# Reading a minibinder's interface with an FHA domain, mutant by mutant

The starting design is a 64-residue minibinder set against an FHA domain-containing protein from Planctomycetia.

Target: MNARLVPTDGGPPIDLVKDLSVVGRDADCEVQLDHKSVSKQHCVLVKTEGLILVRDLGSTNGTRVNNTRVRRAALMPNDTLSVANVKFTVKFGEELEREMAAAEAPRKAGGPTPLRRNALPDVYPD

Starting binder: MLEIFIEKSSDGDYYLVLRDGGRVLEFDISPFVDRYKNFLKNFDTKPLSEKVIFWFFILDELEQ

Co-folded model of the target and the binder:
Amino acid sequence: MNARLVPTDGGPPIDLVKDLSVVGRDADCEVQLDHKSVSKQHCVLVKTEGLILVRDLGSTNGTRVNNTRVRRAALMPNDTLSVANVKFTVKFGEELEREMAAAEAPRKAGGPTPLRRNALPDVYPD
Amino acid sequence: MLEIFIEKSSDGDYYLVLRDGGRVLEFDISPFVDRYKNFLKNFDTKPLSEKVIFWFFILDELEQ
Repeated sequence: MNARLVPTDGGPPIDLVKDLSVVGRDADCEVQLDHKSVSKQHCVLVKTEGLILVRDLGSTNGTRVNNTRVRRAALMPNDTLSVANVKFTVKFGEELEREMAAAEAPRKAGGPTPLRRNALPDVYPD
Repeated sequence: MLEIFIEKSSDGDYYLVLRDGGRVLEFDISPFVDRYKNFLKNFDTKPLSEKVIFWFFILDELEQ
């Protein structure tokens, strides 16, 4: 399952490559956040069976989902995840897949003429 | 791929093990086995999400 953390401050998206991602300031974290407010091992994110679960690891400044401090929670697509004061929009599942496909698909006027749906496969045989 | 399983040591201790690539986490769950014994009977066949939620409960126990 593709999943991303999209920083709300406009930074580059962070792909959740593994199923288990430790989030924290420590260099060994799968998601390293080099911010002083972030604990060394702040929280963990787990991709499982079409869900993303979060569990705070005893962080100093807390883990929040949609501004509510949590010890653990299930994340929904487009939830706001806050790791201390660092905020992300969570993207995953079918909605993310459609967004990725749409970003790759469009042609503009002046490009090669696309095949019409009901014209396949007779492009230029006639 | 995340794997979660129970491992019994030769000394009779029980460990909850999580493995995903090079990341391995191990937790001694021996103090809690009796509390969760019905859940643990068919642990290997449980959905991964239930195994993760169990891990979160073990973290709660260990933080107490």

The binder's second helix lays Val52, Trp55 and Phe56 over a hydrophobic patch formed by target Leu20, Val44, Val46 and Leu53. Further along, binder Asp60 and Glu63 meet a cluster of target arginines. Binder Leu2, Asp20 and Arg23 hold the other side, around target Asp19 and Glu30.

All structures and binding effects here are model predictions, not experimental measurements. Each mutant is compared with the reference, meaning the best design so far. Replacements are always in the binder.

## 1. Met1Phe + Phe56Arg

Q: Met1 grazes target Asp19, while Phe56 nestles among target Leu53, Val54, Arg55 and Arg72. What does Met1Phe + Phe56Arg do?

A: Predicted affinity is far lower, and the mutant cannot be placed reliably on the target. Exchanging a central aromatic ring for a positive charge beside arginines is the likelier cause, though the replacements are not separated.

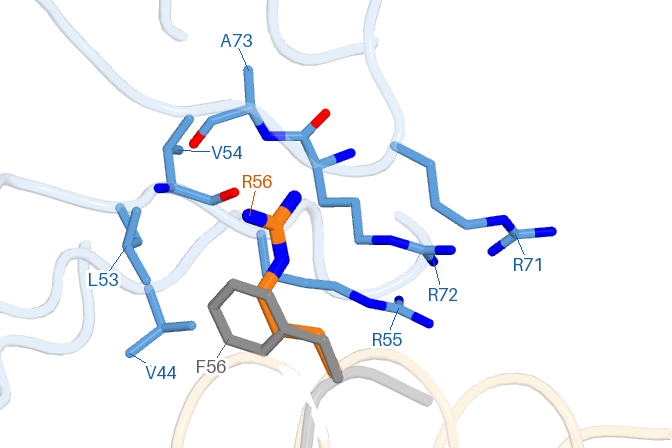
Phe56Arg overlaid on the earlier pose near target Leu53, Arg55 and Arg72, with the old side chain gray, the new one orange and target residues blue. These views use one predicted model apiece and draw its polar contacts as dashes; some don't hold up in repeat predictions, and the text doesn't count them.

## 2. Ser49Leu

Q: Ser49, in the second helix, hydrogen-bonds to target Thr48 and Glu49. How does Ser49Leu compare?

A: It ranks better and becomes the reference. Leu49 makes a backbone hydrogen bond to target Glu49 and rests against Glu49, Leu51 and Pro121. The larger side chain probably covers nonpolar surface that serine cannot reach.

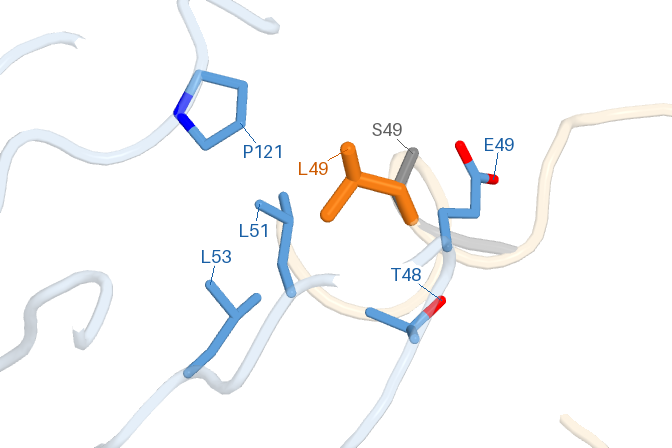
Ser49Leu near target Thr48, Glu49, Leu51 and Pro121, with the old binder overlaid on the new pose.

## 3. Arg23Tyr

Q: From the third strand, Arg23 touches target Val22, hydrogen-bonds to the Asp28 backbone and forms a salt bridge with Glu30. What happens with Arg23Tyr?

A: The mutant is far inferior by the score. Tyr23 lies against target Leu20 and Glu30, but the salt bridge and hydrogen bond are gone. This acidic loop appears to need a positive partner, which a neutral ring cannot supply.

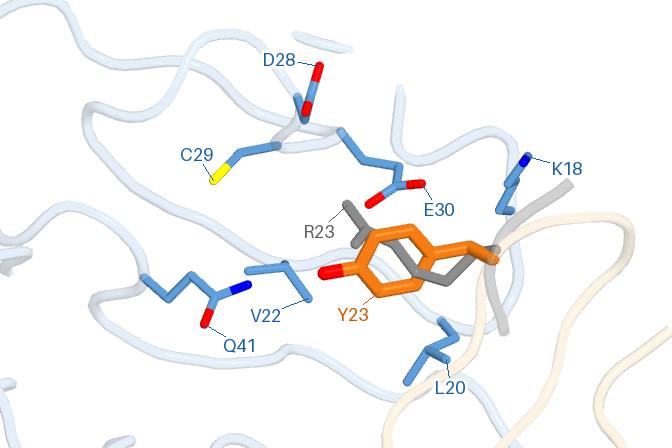
Arg23Tyr among target Leu20, Val22, Asp28 and Glu30.

## 4. Phe39Met + Leu48Gln

Q: Phe39, in the first helix, contacts target Pro125, and Leu48, in the second, contacts target Thr48. How does Phe39Met + Leu48Gln fare?

A: It ranks far worse. Met39 has no lasting hold on the target, and Gln48 moves to target Glu49. Binder Leu49 loses its bond to Glu49 and its contact with Leu51. New contacts around target Lys18 and Leu20 apparently fail to compensate, and neither replacement can be blamed alone.

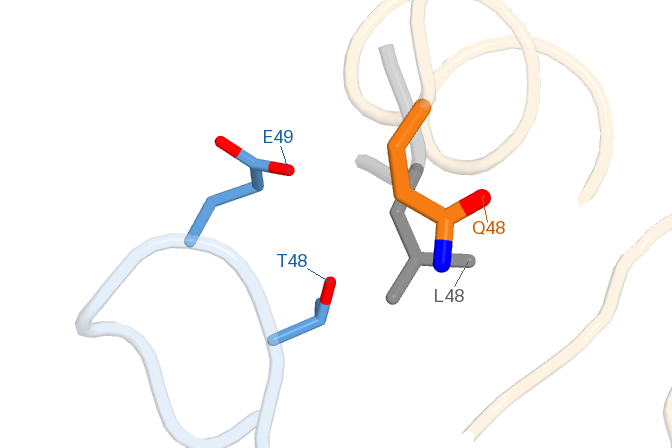
Leu48Gln beside target Thr48 and Glu49.

## 5. Met1Gly

Q: The N-terminal Met1 only brushes target Asp19. What is the effect of Met1Gly?

A: Predicted affinity is lower. Gly1 still brushes Asp19, but the binder shifts. Its Leu18 and Arg23 reach target Leu20, while its Leu2 and Leu49 lose backbone hydrogen bonds to target Asp19 and Glu49, respectively. A more flexible terminus may unsettle Leu2.

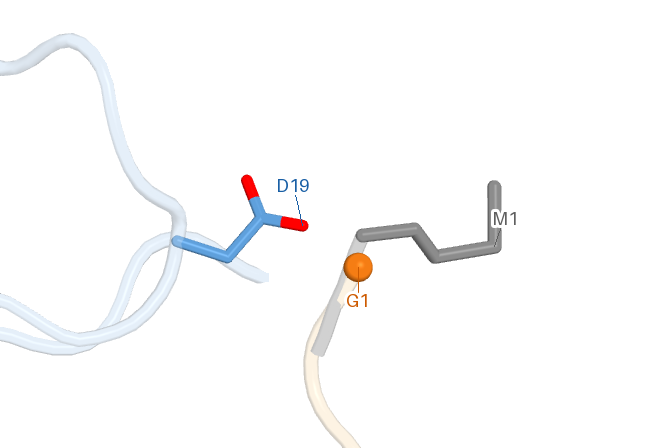
Met1Gly beside target Asp19.

## 6. Tyr14Pro + Phe57Asp

Q: Tyr14, in the second strand, makes no lasting target contact, and Phe57, in the second helix, leans on target Arg72 and Pro125. Where does Tyr14Pro + Phe57Asp rank?

A: It is superior by the score, so the new reference carries both replacements along with Leu49. Asp57 forms a salt bridge with target Arg72, while Pro14 stays off the interface. Binder Phe56 also reaches target Val46, although binder Glu63 loses its bridge to target Arg71. An acid facing the arginine cluster is a plausible explanation, but proline could contribute through the fold.

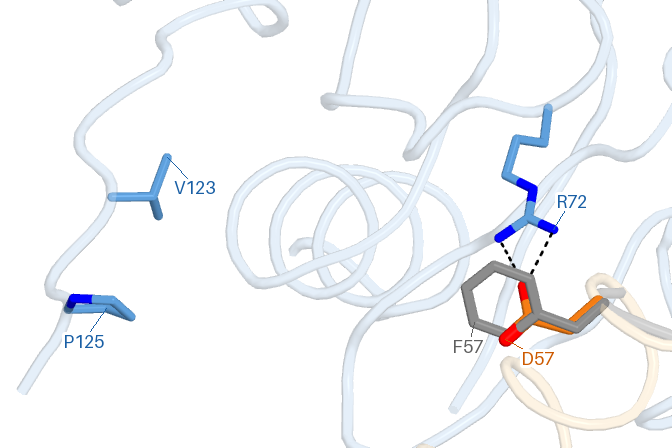
Phe57Asp near target Arg72, Val123 and Pro125.

## 7. Trp55Phe

Q: Trp55 spans target Leu20 and Val44. What changes with Trp55Phe?

A: Predicted affinity is about the same, and the reference stays. The smaller ring reaches only Val44, and binder Leu2 lets go of target Asp19. Binder Arg23 and Leu25 now touch target Leu20, perhaps making up the difference.

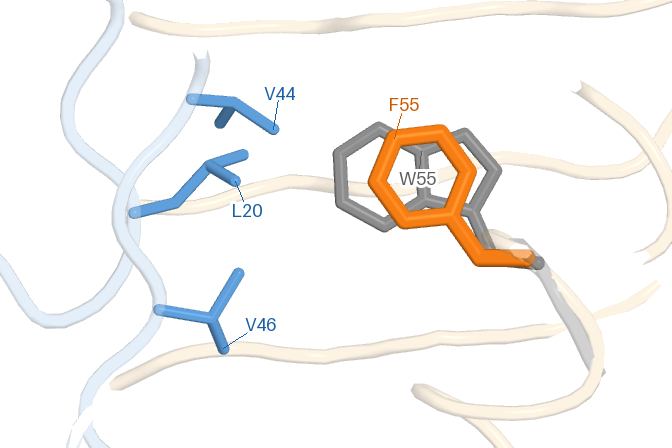
Trp55Phe against target Leu20, Val44 and Val46.

## 8. Phe27Tyr

Q: Phe27, in the third strand, has no regular partner on the target. Does Phe27Tyr alter the ranking?

A: The mutant ranks level with the reference and is not kept. Tyr27 finds no partner either, so its added hydroxyl seems to offer the interface nothing.

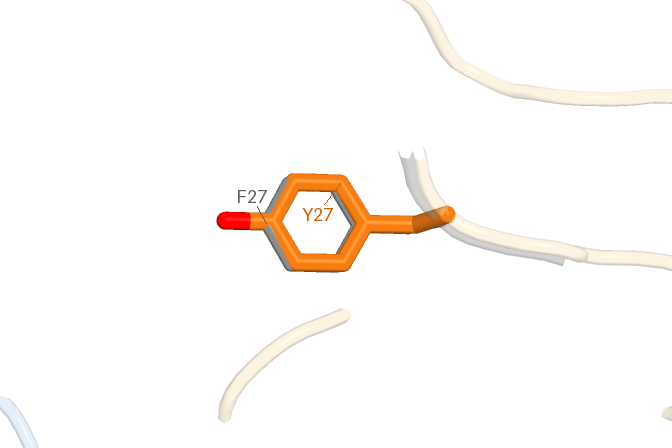
Phe27Tyr, with no target residue close enough to draw.

## 9. Ile53Leu

Q: Binder Ile53, in the second helix, skims target Leu53 and Arg72. How does Ile53Leu do?

A: It is comparable by the score, so isoleucine stays. Leucine skims the same residues, as might be expected of an isomer. Binder Asp60 loses its bridge to target Arg71 without evident cost.

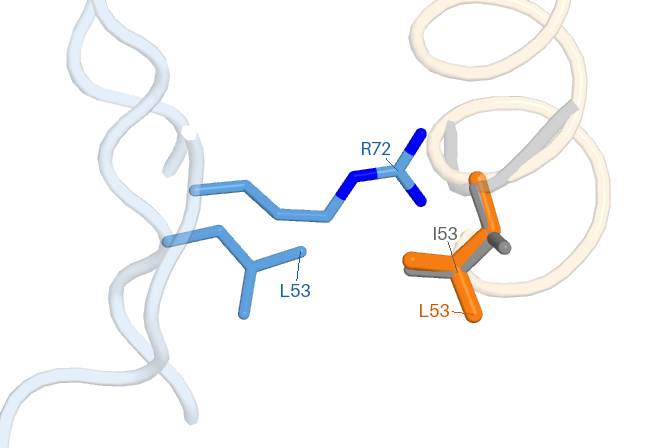
Ile53Leu near target Leu53 and Arg72.

## 10. Phe27Tyr + Pro47Ser

Q: Phe27 is off the interface, and Pro47, in the loop before the second helix, grazes target Glu49. What comes of Phe27Tyr + Pro47Ser?

A: Predicted affinity is essentially unchanged, and neither is adopted. Tyr27 remains unengaged, Ser47 grazes Glu49, and binder Leu48 picks up target Thr48. Proline's rigidity seems dispensable here.

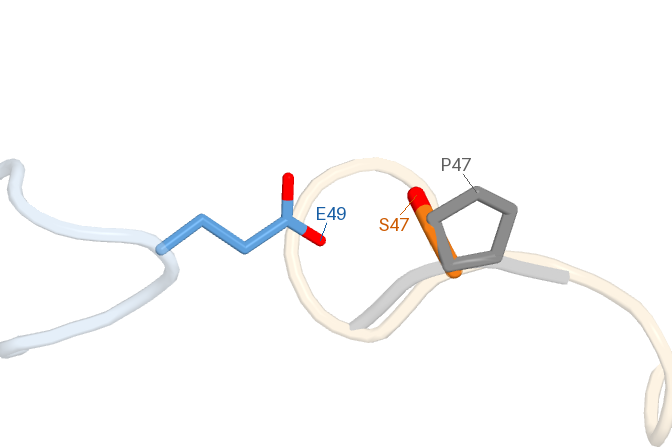
Pro47Ser beside target Glu49, with the old binder overlaid on the new pose.

## 11. Asp28Glu

Q: Binder Asp28, in the third strand, makes no sustained contact with the target. What does Asp28Glu bring?

A: It ranks about the same and is set aside. Glutamate keeps the charge and adds a methylene, but still finds no partner on the target.

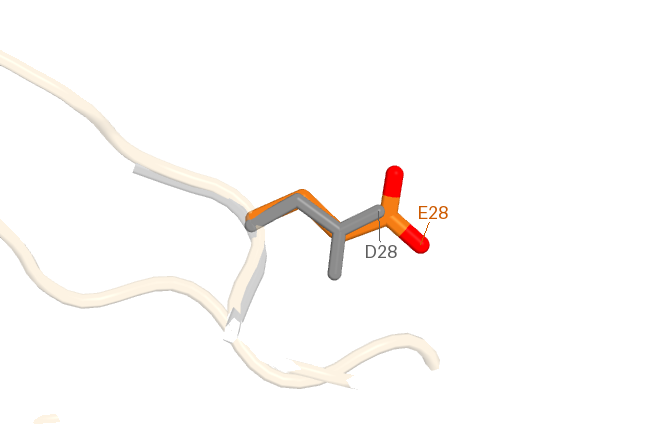
Asp28Glu, with no target residue within drawing range.

## 12. Arg19Lys + Pro47Ser

Q: Arg19, in the second strand, does not engage the target, while Pro47 lightly touches target Glu49. How does Arg19Lys + Pro47Ser compare?

A: By the score it is on a par with the reference, which stands. Neither new side chain holds the target, and binder Leu48 again gains target Thr48. Both positions appear peripheral.

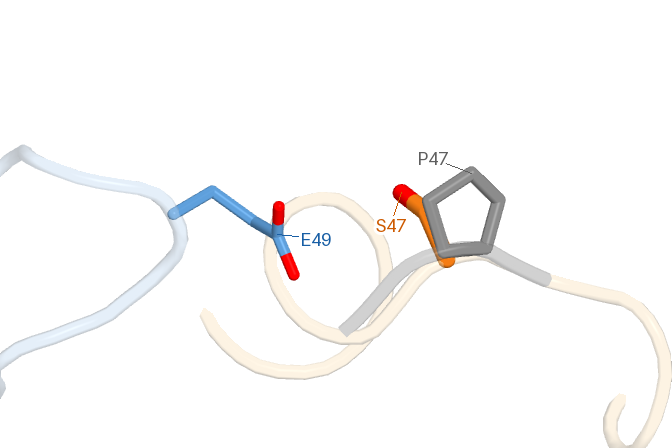
Pro47Ser near target Glu49.

## 13. Asp20Tyr + Leu49Ile

Q: In the second strand, Asp20 lies against target Lys18 and Leu20 and hydrogen-bonds to the backbone of Asp19 and Leu20, despite Asp19's like charge. Binder Leu49 holds target Glu49 and Leu51. What follows from Asp20Tyr + Leu49Ile?

A: The mutant ranks far worse, with no dependable binding position. Bulky tyrosine probably cannot reproduce aspartate's close bonds to the backbone, and beta-branched isoleucine may suit the helix less well. Either or both could be responsible.

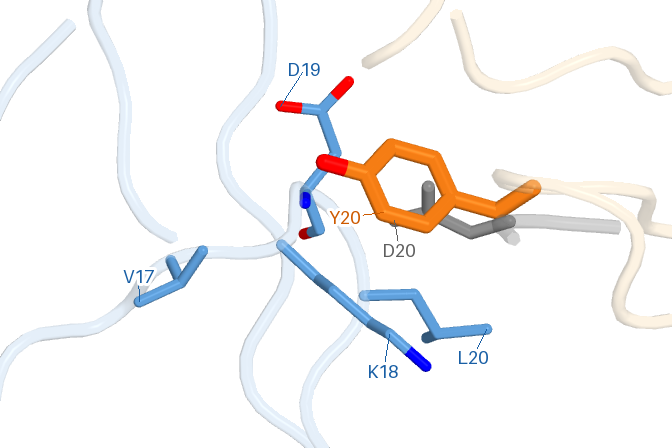
Asp20Tyr overlaid on the earlier pose near target Lys18, Asp19 and Leu20.

## 14. Phe27Tyr + Ile53Leu

Q: Phe27 lacks a target partner, and Ile53 just reaches target Leu53 and Arg72. What does Phe27Tyr + Ile53Leu do as a pair?

A: Predicted affinity holds steady, as it does for each alone, and the reference is retained. Both positions keep their previous roles, while binder Glu63 regains its bridge to target Arg71.

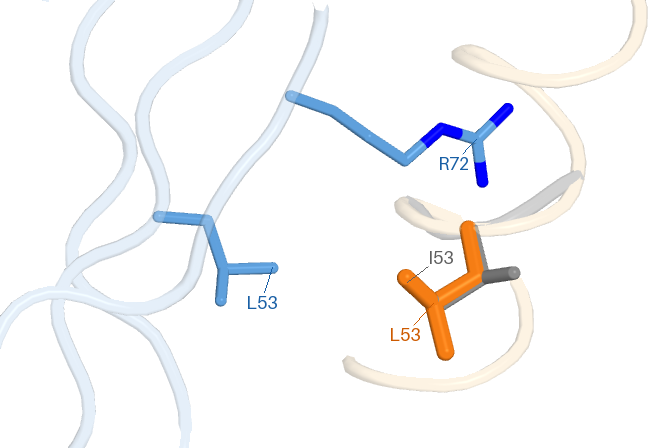
Ile53Leu beside target Leu53 and Arg72.

## 15. Arg19Lys

Q: Arg19 has no persistent target contact. How does Arg19Lys fare alone?

A: It ranks neither better nor worse and is not carried forward. Lys19 preserves the charge and stays off the interface. The bridge from binder Glu63 to target Arg71 reappears without benefit, suggesting that it counts for little.

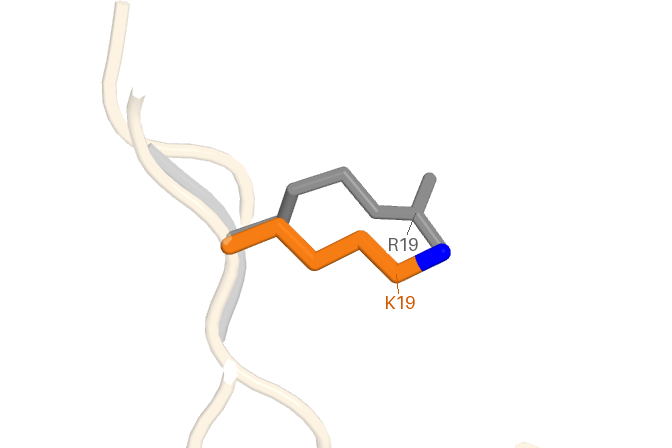
Arg19Lys, with no target residue near enough to show.

## 16. Leu48Lys + Asp60Asn

Q: Leu48 makes a backbone hydrogen bond to target Glu49, and Asp60 forms salt bridges with target Arg55, Arg71 and Arg72. What is the result of Leu48Lys + Asp60Asn?

A: It is about equal by the score, leaving the reference in place. Lys48 only brushes target Thr48 and Glu49, Asn60 keeps just a hydrogen bond to Arg55, and binder Phe56 loses its backbone bond to target Arg72. The contacts do not explain why these losses are tolerated, though binder Asp57 and Glu63 may supply enough negative charge.

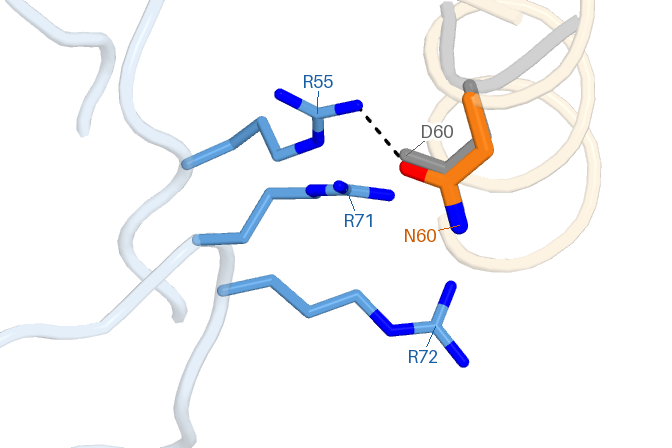
Asp60Asn facing target Arg55, Arg71 and Arg72.

## What this target wants

The best design is mutant 6, carrying Tyr14Pro + Ser49Leu + Phe57Asp. It ranks far better than the start, and its interface is predicted with confidence.

Final binder: MLEIFIEKSSDGDPYLVLRDGGRVLEFDISPFVDRYKNFLKNFDTKPLLEKVIFWFDILDELEQ

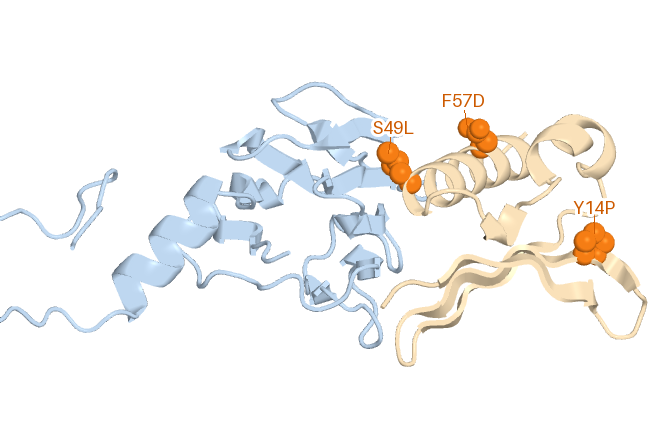
The final complex, with the target pale blue, the binder pale orange and side chains that differ from the start as orange spheres.

The predictions favor a hydrophobic helix face on the target's strands: leucine at binder position 49 against target Leu51, with Val52, an aromatic ring at 55 and Phe56 covering the neighboring patch. Tryptophan and phenylalanine both serve at 55.

They also favor complementary charge on either side. Binder Arg23 suits target Asp28 and Glu30, while acids at 57, 60 and 63 face the arginines, although the charge at 60 may be dispensable. Binder Leu2 and Asp20 anchor the stretch around target Asp19. The conservative replacements tried at 19, 27, 28 and 53, and serine at 47, make little difference.

The predictions argue against tyrosine at 23 and glycine at 1. Arginine at 56, tyrosine at 20 and the pairing of Met39 with Gln48 also look risky, though that evidence comes only from double mutants.